# A minibinder for a Chlorellaceae ubiquitin-like domain-containing protein

The target is a ubiquitin-like domain-containing protein from Chlorellaceae.

Target sequence: MYLRIKRKKMVVFLQVGPVDSVGNVKEALHEYIQEEAASQRLYWRDTLLQDEQRLSDLGIQDDDELGLALKTPTGEWETLEIARYDAPDGDAE

Starting binder: GEYSVDVSDENGPAFAITVNKKGNILAAFVDEDRNYSEKTLDEIEKGIEKFMDYVEKNYPKESRLRRNLLRYLRRVLRRLRRRKRRLKRRKKQQ

Modelled complex:
Amino acid sequence: MYLRIKRKKMVVFLQVGPVDSVGNVKEALHEYIQEEAASQRLYWRDTLLQDEQRLSDLGIQDDDELGLALKTPTGEWETLEIARYDAPDGDAE
Amino acid sequence: GEYSVDVSDENGPAFAITVNKKGNILAAFVDEDRNYSEKTLDEIEKGIEKFMDYVEKNYPKESRLRRNLLRYLRRVLRRLRRRKRRLKRRKKQQ
């Protein structure tokens, strides 16, 4: 299945398995964005996900979107912006 | 077996596409928040073209996901080039 991992104007389109953990997804993202899993936070519908949770147990499905927030150089976490400021093209998705 | 096209510069990763042996996309990445040199933008464009040529040759069966992703990536590249032209006009303040 495929997820859209979005952060501001950055997008990662990532192939995942339903039994993958959130931690597995973060490790896969590390390869492409060069940010270690420990510096990543993933959100589903405004909920911060835990590394041990599995995508299938959360009800995450194909083509679903996750929000990504990164740890800043000062050690603080950036605010998740995508879900709060996206204007939908329509309500039929 | 995978095929990958990656573009980076001195400031880090800019663009990547990775496919498996069956031609399915494993990941695609683009960071539109960066301002790239003209050389890097040209490398990104060539990377998209190399990927298209590879998949057309090796996986002629069309994929809606690949087509939509490639269209999106080309749109991002156009926005990046447009932004760079605007910044050039304001270069007096560097």
């Amino acid at each position: 299945m495929y997820l859209r991992i979005k952060r501001k104007k950055m997008v990662v389109f990532l192939q995942v398995g339903p039994v993958d953990s959130v931690g597995n997804v973060k490790e896969a993202l590390h390869e492409y964005i060069q940010e270690e899993a420990a510096s990543q936070r993933l959100y589903w519908r405004d909920t911060l996900l835990q590394d041990e949770q599995r995508l299938s147990d959360l009800g995450i499905q194909d083509d679903d979107e996750l929000g990504l927030a990164l740890k800043t150089p000062t050690g603080e976490w950036e605010t998740l912006e995508i879900a709060r400021y996206d204007a939908p093209d329509g309500d039929a998705e | 077996g995978e095929y990958s096209v990656d573009v980076s510069d001195e400031n880090g990763p800019a663009f990547a596409i990775t496919v498996n042996k069956k031609g399915n996309i494993l990941a695609a990445f683009v960071d539109e928040d960066r301002n790239y040199s003209e050389k890097t933008l040209d490398e990104i464009e060539k990377g998209i073209e190399k990927f298209m040529d590879y998949v057309e040759k090796n996986y002629p069966k069309e994929s809606r996901l690949r087509r939509n992703l490639l269209r999106y990536l080309r749109r991002v590249l156009r926005r990046l080039r447009r932004r760079k032209r605007r910044l050039k006009r304001r270069k007096k303040q560097q």

Every structure and binding effect described here is computed rather than measured.

## The binder's third strand and the loop beyond it

Round 1 mutates leucine 26 to tryptophan, phenylalanine 29 to isoleucine and leucine 65 to lysine. Leu26 pairs its backbone with the target's Gln15, Phe29 rests against target Met10, Val12, Tyr32 and Ile33, and Leu65 touches target Tyr2. Predicted binding is essentially unchanged, so the starting design remains the current lead. The binder shifts: Trp26 meets the target's Leu14 and Tyr32, Ile29 pairs with its Val11, and Lys65 makes only glancing contact. Gains and losses may cancel.

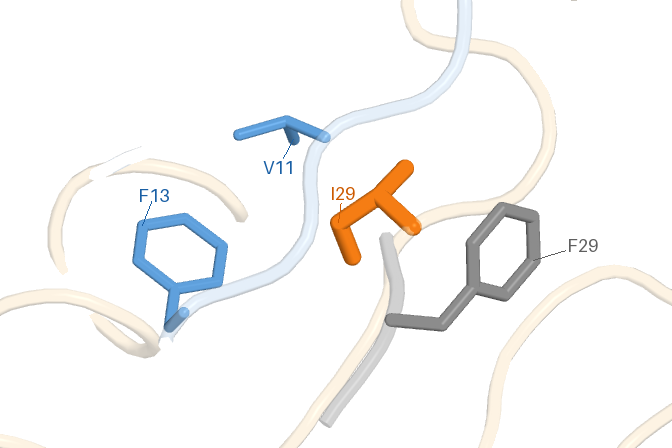
Phenylalanine 29 to isoleucine near target Val11 and Phe13, with the old side chain gray, the new one orange and target residues blue. Dashes in these pictures mark polar contacts in a single prediction; the discussion ignores those that don't recur across predictions.

Round 2 changes glutamate 32, a loop residue lying against the target's Lys9, to arginine. The variant scores below the current lead. The model cannot place it reliably, perhaps because a positive charge now faces the target's basic Arg7, Lys8 and Lys9.

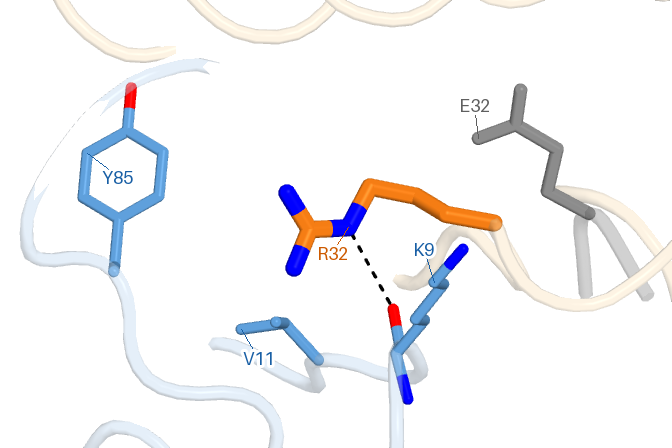
Glutamate 32 to arginine, with target Lys9, Val11 and Tyr85.

Round 3 takes phenylalanine 29 to lysine, removing the ring from the target's hydrophobic patch around Val12 and Tyr32. Predicted affinity holds about steady, and the mutation is not kept. Lys29 touches only target Met10, but the binder moves, and its Leu65 and Asn68 reach target Phe13 and Tyr2, respectively. These contacts may compensate for the ring.

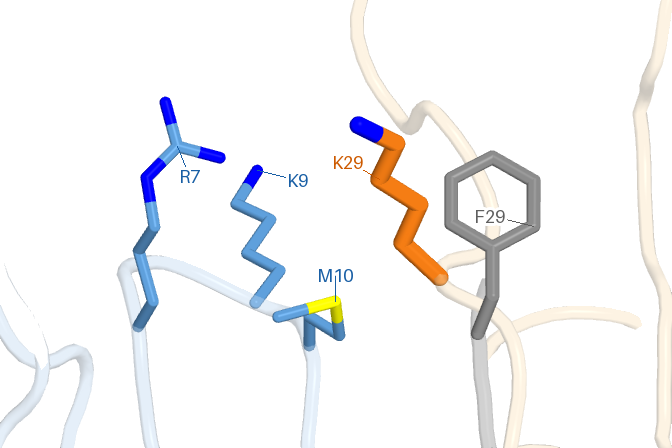
Phenylalanine 29 to lysine, with target Arg7, Lys9 and Met10.

Round 4 combines proline 13 to isoleucine, valine 30 to methionine and aspartate 31 to tyrosine. On the target, Pro13 touches Ile33 and Gln34, Val30 pairs with the Val11 backbone, and Asp31 lies against Met10. Predicted binding is reduced. No dependable binding arrangement emerges; the larger side chains may crowd the interface, but none can be singled out.

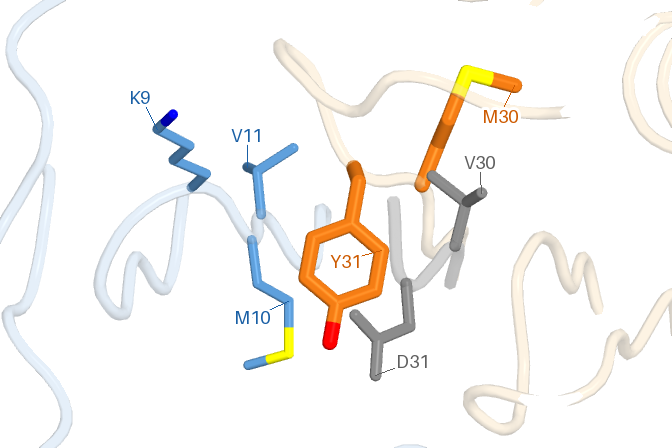
Valine 30 to methionine and aspartate 31 to tyrosine, with target Lys9, Met10 and Val11.

In round 5, the mutation is glutamate 32 to lysine, again beside the target's Lys9. Predicted affinity decreases sharply, and the binder's placement is uncertain. Both positive replacements fare badly here, which suggests charge repulsion.

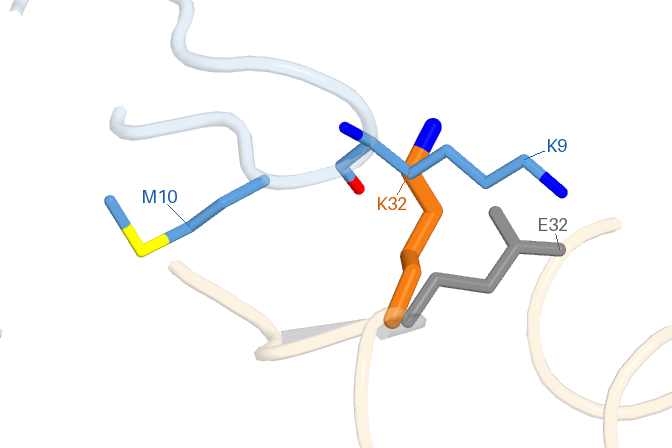
Glutamate 32 to lysine, overlaid on the earlier complex beside target Lys9 and Met10.

## The second helix and the strand-pairing edge

Round 6 mutates leucine 69, which extends from the binder's second helix onto target Phe13, to arginine. The modelled interface deteriorates, leaving no well-defined complex. A long, charged side chain is probably a poor substitute for leucine's snug hydrophobic contact.

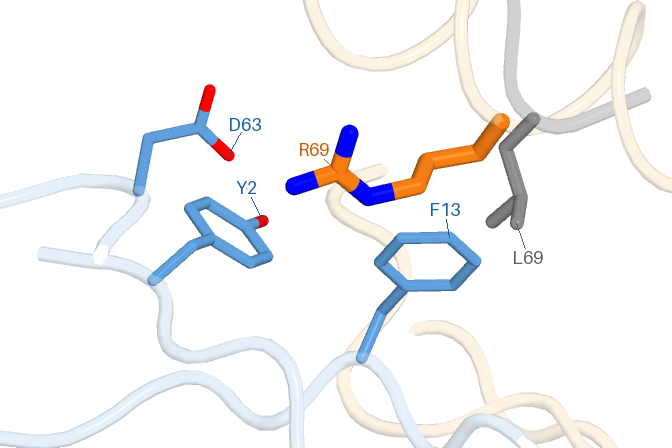
Leucine 69 to arginine, with target Tyr2, Phe13 and Asp63.

Round 7 changes aspartate 31, next to the target's Met10, to asparagine. Predicted affinity increases greatly, and this variant becomes the current lead. Asn31 makes the same contact, so no new interaction explains the gain. A neutral amide of nearly the same shape may simply cost less to shield from water than a charged carboxylate.

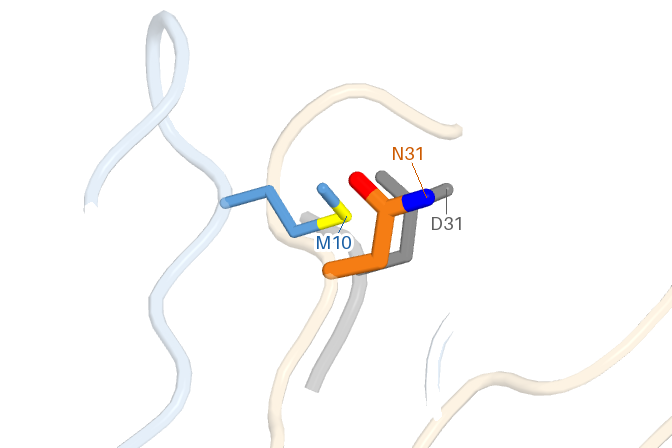
Aspartate 31 to asparagine, beside target Met10.

Round 8 brings together isoleucine 25 to lysine, leucine 69 to isoleucine and arginine 79 to leucine. Ile25 touches the target's Tyr2 and Leu69 its Phe13, while Arg79 has no consistent partner. The design scores far below the current lead. Lys25 forms a salt bridge with target Glu31, Ile69 stays on target Phe13, and Leu79 meets target Asp86. However, the paired strands slip: binder Leu26 now bonds to target Phe13, and binder Ala28 to target Val11. This change of register may outweigh the new contacts.

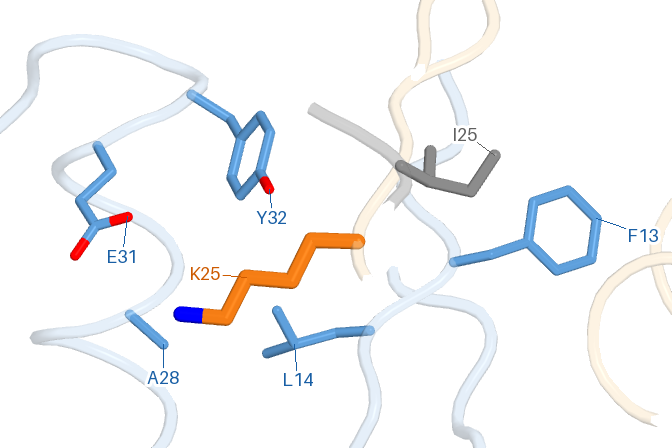
Isoleucine 25 to lysine, with target Phe13, Leu14, Glu31 and Tyr32.

Round 9 tests phenylalanine 29 to tryptophan, glutamate 32 to leucine and arginine 75 to methionine. Phe29 covers the target's hydrophobic patch, Glu32 bonds to the backbone of target Lys9, and Arg75 makes no lasting contact. Predicted binding is greatly reduced. Trp29 retains only target Val12, while Leu32 and Met75 merely graze target Lys9 and Asp86. The binder shifts and its Val30 loses its backbone pairing, so this end of the strand seems to loosen, though the responsible mutation is unclear.

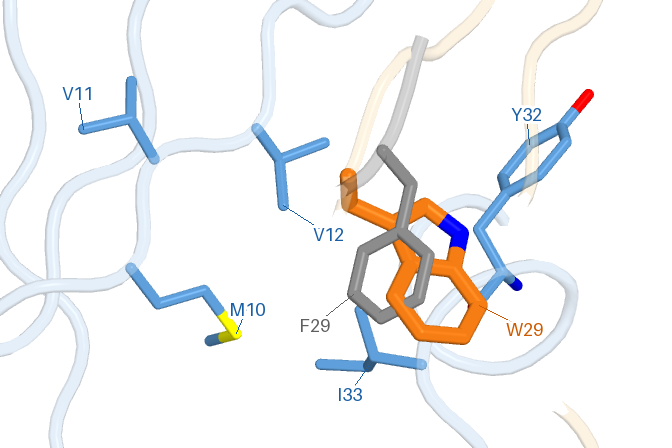
Phenylalanine 29 to tryptophan, with target Met10, Val12, Tyr32 and Ile33.

Round 10 mutates asparagine 31, which touches target Met10, to leucine. The modelled interface deteriorates severely, and no convincing complex forms. Leucine is also neutral, so removing charge is evidently not enough; asparagine's compact shape or hydrogen-bonding ability probably matters too.

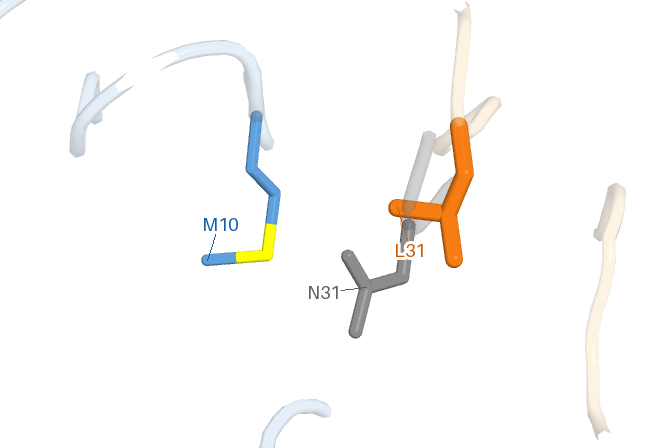
Asparagine 31 to leucine, beside target Met10.

Round 11 tries asparagine 31 to arginine at the same contact with target Met10. This variant scores far below the current lead and has no reliable placement. Arginine is polar but long and charged, and the results together suggest that this site prefers something small, polar and neutral.

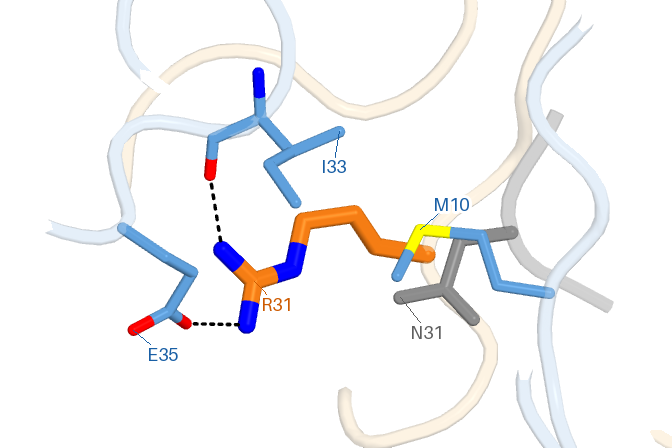
Asparagine 31 to arginine, with target Met10, Ile33 and Glu35.

## The acidic loop and the helix face

Round 12 changes aspartate 33 to glutamate. Asp33 forms a salt bridge with the target's Arg7, touches its Lys8 and Lys9, and hydrogen-bonds to the Lys9 backbone. Predicted affinity decreases steeply. Glu33 preserves everything except the salt bridge, so the extra methylene probably puts the charge in the wrong place.

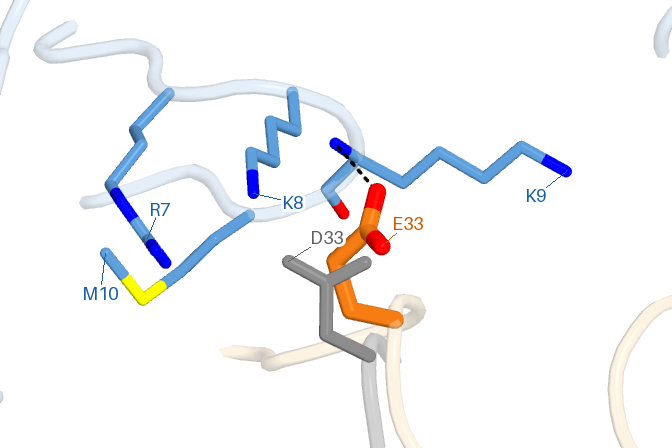
Aspartate 33 to glutamate, with target Arg7, Lys8 and Lys9.

Round 13 takes leucine 69, on target Phe13, to methionine. Predicted binding is reduced. Met69 still reaches that ring, but the binder sits differently. Hydrophobicity alone seems insufficient, and the flexible methionine may position the helix less well.

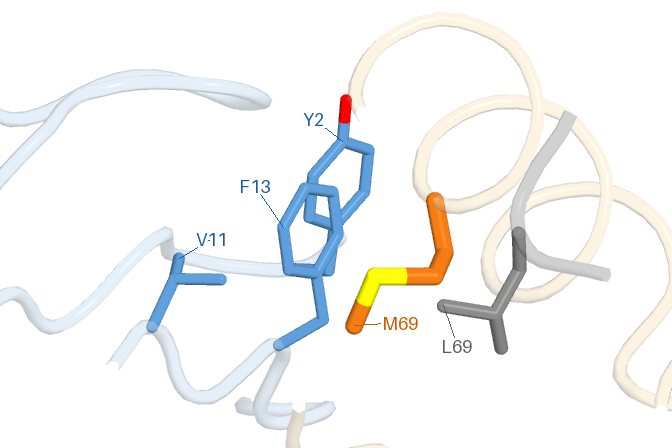
Leucine 69 to methionine, with target Tyr2, Val11 and Phe13.

Round 14 combines alanine 16 to methionine, arginine 75 to phenylalanine and arginine 82 to lysine. Ala16 touches target Tyr32, Arg75 has no regular partner, and Arg82 brushes target Glu93. The modelled interface deteriorates markedly. Met16 still meets target Tyr32, while Phe75 and Lys82 make no stable contact. The binder moves, and its Phe29 loses target Val12 and Tyr32. Methionine's bulk could be responsible, but it is not tested alone.

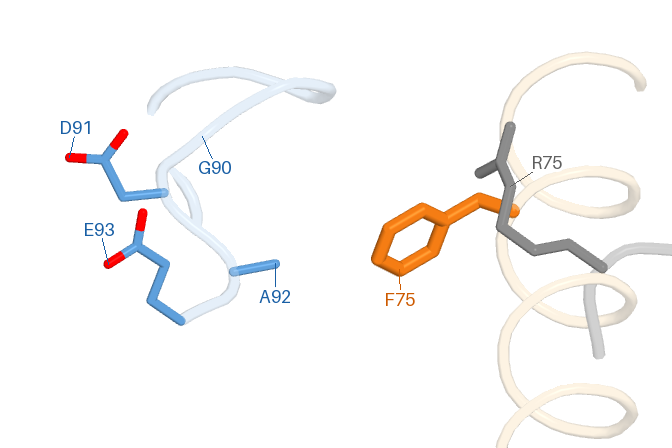
Arginine 75 to phenylalanine, near target Gly90 to Glu93.

Round 15 mutates leucine 69 to valine, again opposite target Phe13. The result scores far below the current lead. Val69 keeps that contact, but binder Phe29 loses target Ile33, and binder Val30 no longer pairs with target Val11. With longer and shorter replacements both faring worse, leucine's particular shape seems to matter.

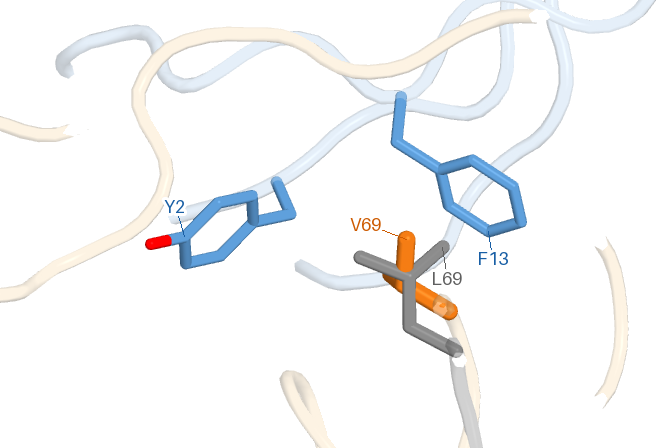
Leucine 69 to valine, with target Tyr2 and Phe13.

## The binder strands around the target's Tyr32

Round 16 changes threonine 18, a second-strand residue that only brushes target Tyr32, to serine. Predicted binding is improved, making this the current lead. Ser18 touches the ring just as lightly, and binder Val30 loses its backbone bond to target Val11, so the contacts do not explain the gain.

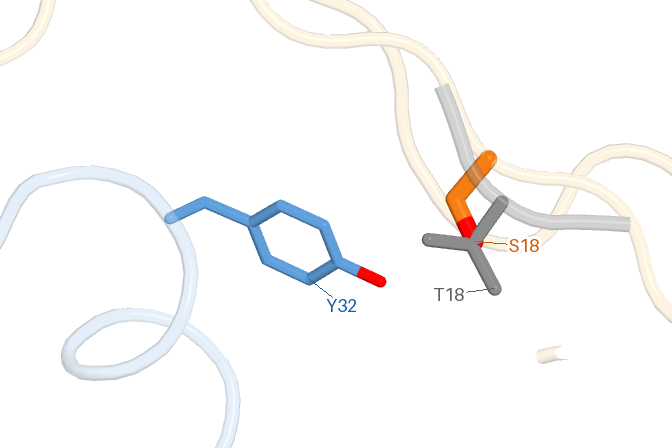
Threonine 18 to serine, beside target Tyr32.

Round 17 mutates tyrosine 3 to leucine, valine 5 to isoleucine and alanine 16 to glycine. The first two, on the first strand, have no persistent target contact, and Ala16 grazes target Tyr32. The modelled interface improves, and all three mutations pass into the current lead. None of the new residues holds the target, but the binder shifts. Its Val30 and Glu32 regain backbone bonds to target Val11 and Lys9, and its Arg64 forms a salt bridge with target Asp62, although Phe29 leaves target Met10 and Asp33 loses its backbone-directed hydrogen bond. The benefit is probably indirect and cannot be assigned to one mutation.

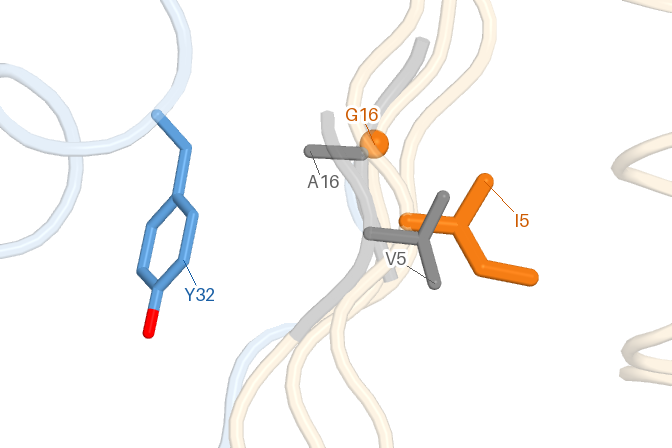
Alanine 16 to glycine and valine 5 to isoleucine, with target Tyr32.

Round 18 changes leucine 26, whose backbone pairs with target Gln15, to phenylalanine. Predicted affinity decreases substantially. Phe26 pairs with target Phe13 instead, and binder Pro13 loses target Ile33 and Gln34. The slipped register, also seen in round 8, is the likely cost. Size alone is a doubtful explanation, since tryptophan was tolerated here alongside other mutations in round 1.

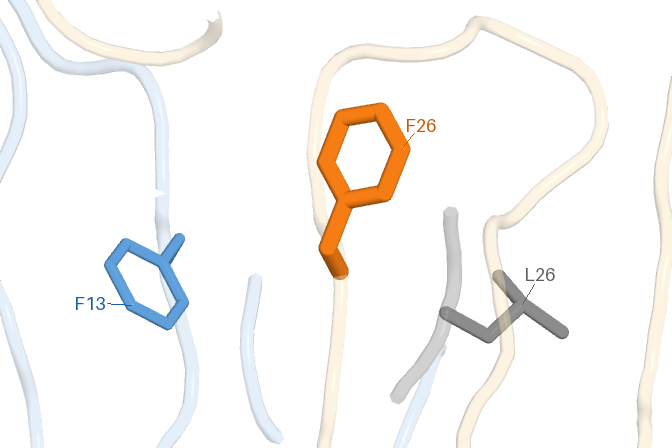
Leucine 26 to phenylalanine, with target Phe13.

## The whole interface

The best design comes from round 17 and carries Leu3, Ile5, Gly16, Ser18 and Asn31. It scores far above the starting binder, and its interface is modelled with confidence.

Final binder: GELSIDVSDENGPAFGISVNKKGNILAAFVNEDRNYSEKTLDEIEKGIEKFMDYVEKNYPKESRLRRNLLRYLRRVLRRLRRRKRRLKRRKKQQ

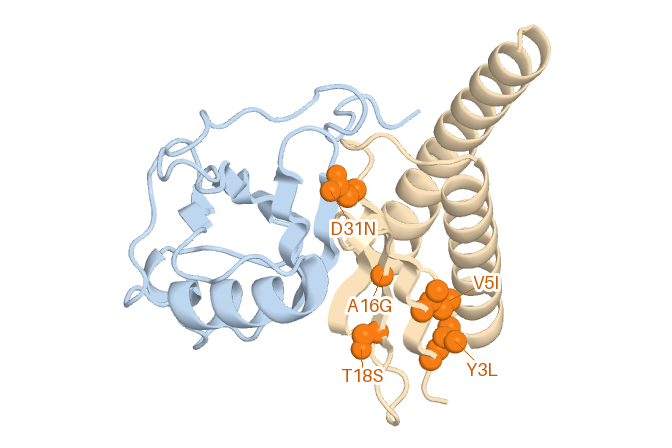
The final complex, with the target pale blue, the binder pale orange and the side chains that differ from the start as orange spheres.

The predictions favor a binder strand held in register, with positions 26, 28, 30 and 32 pairing with the backbones of target Gln15, Phe13, Val11 and Lys9. Leucine suits position 26, and a small, neutral, polar asparagine suits position 31, beside target Met10. Binder Phe29 covers target Val12 and Tyr32, though lysine was tolerated there. Near that tyrosine, serine is preferred at binder position 18, and glycine is accommodated at 16.

Facing the target's basic loop, the predictions favor glutamate at 32 and the shorter aspartate at 33. On the binder's helix, they favor leucine at 69 against target Phe13. Binder Leu65 and Tyr72 add packing, while Arg64 and Arg79 form salt bridges with target Asp62 and Asp86, although these residues were never varied alone.

The changes to avoid, on these predictions, are positive charge at binder position 32, bulk or charge at 31, lengthening Asp33, replacing Leu69, and mutations that slide the paired strands out of register.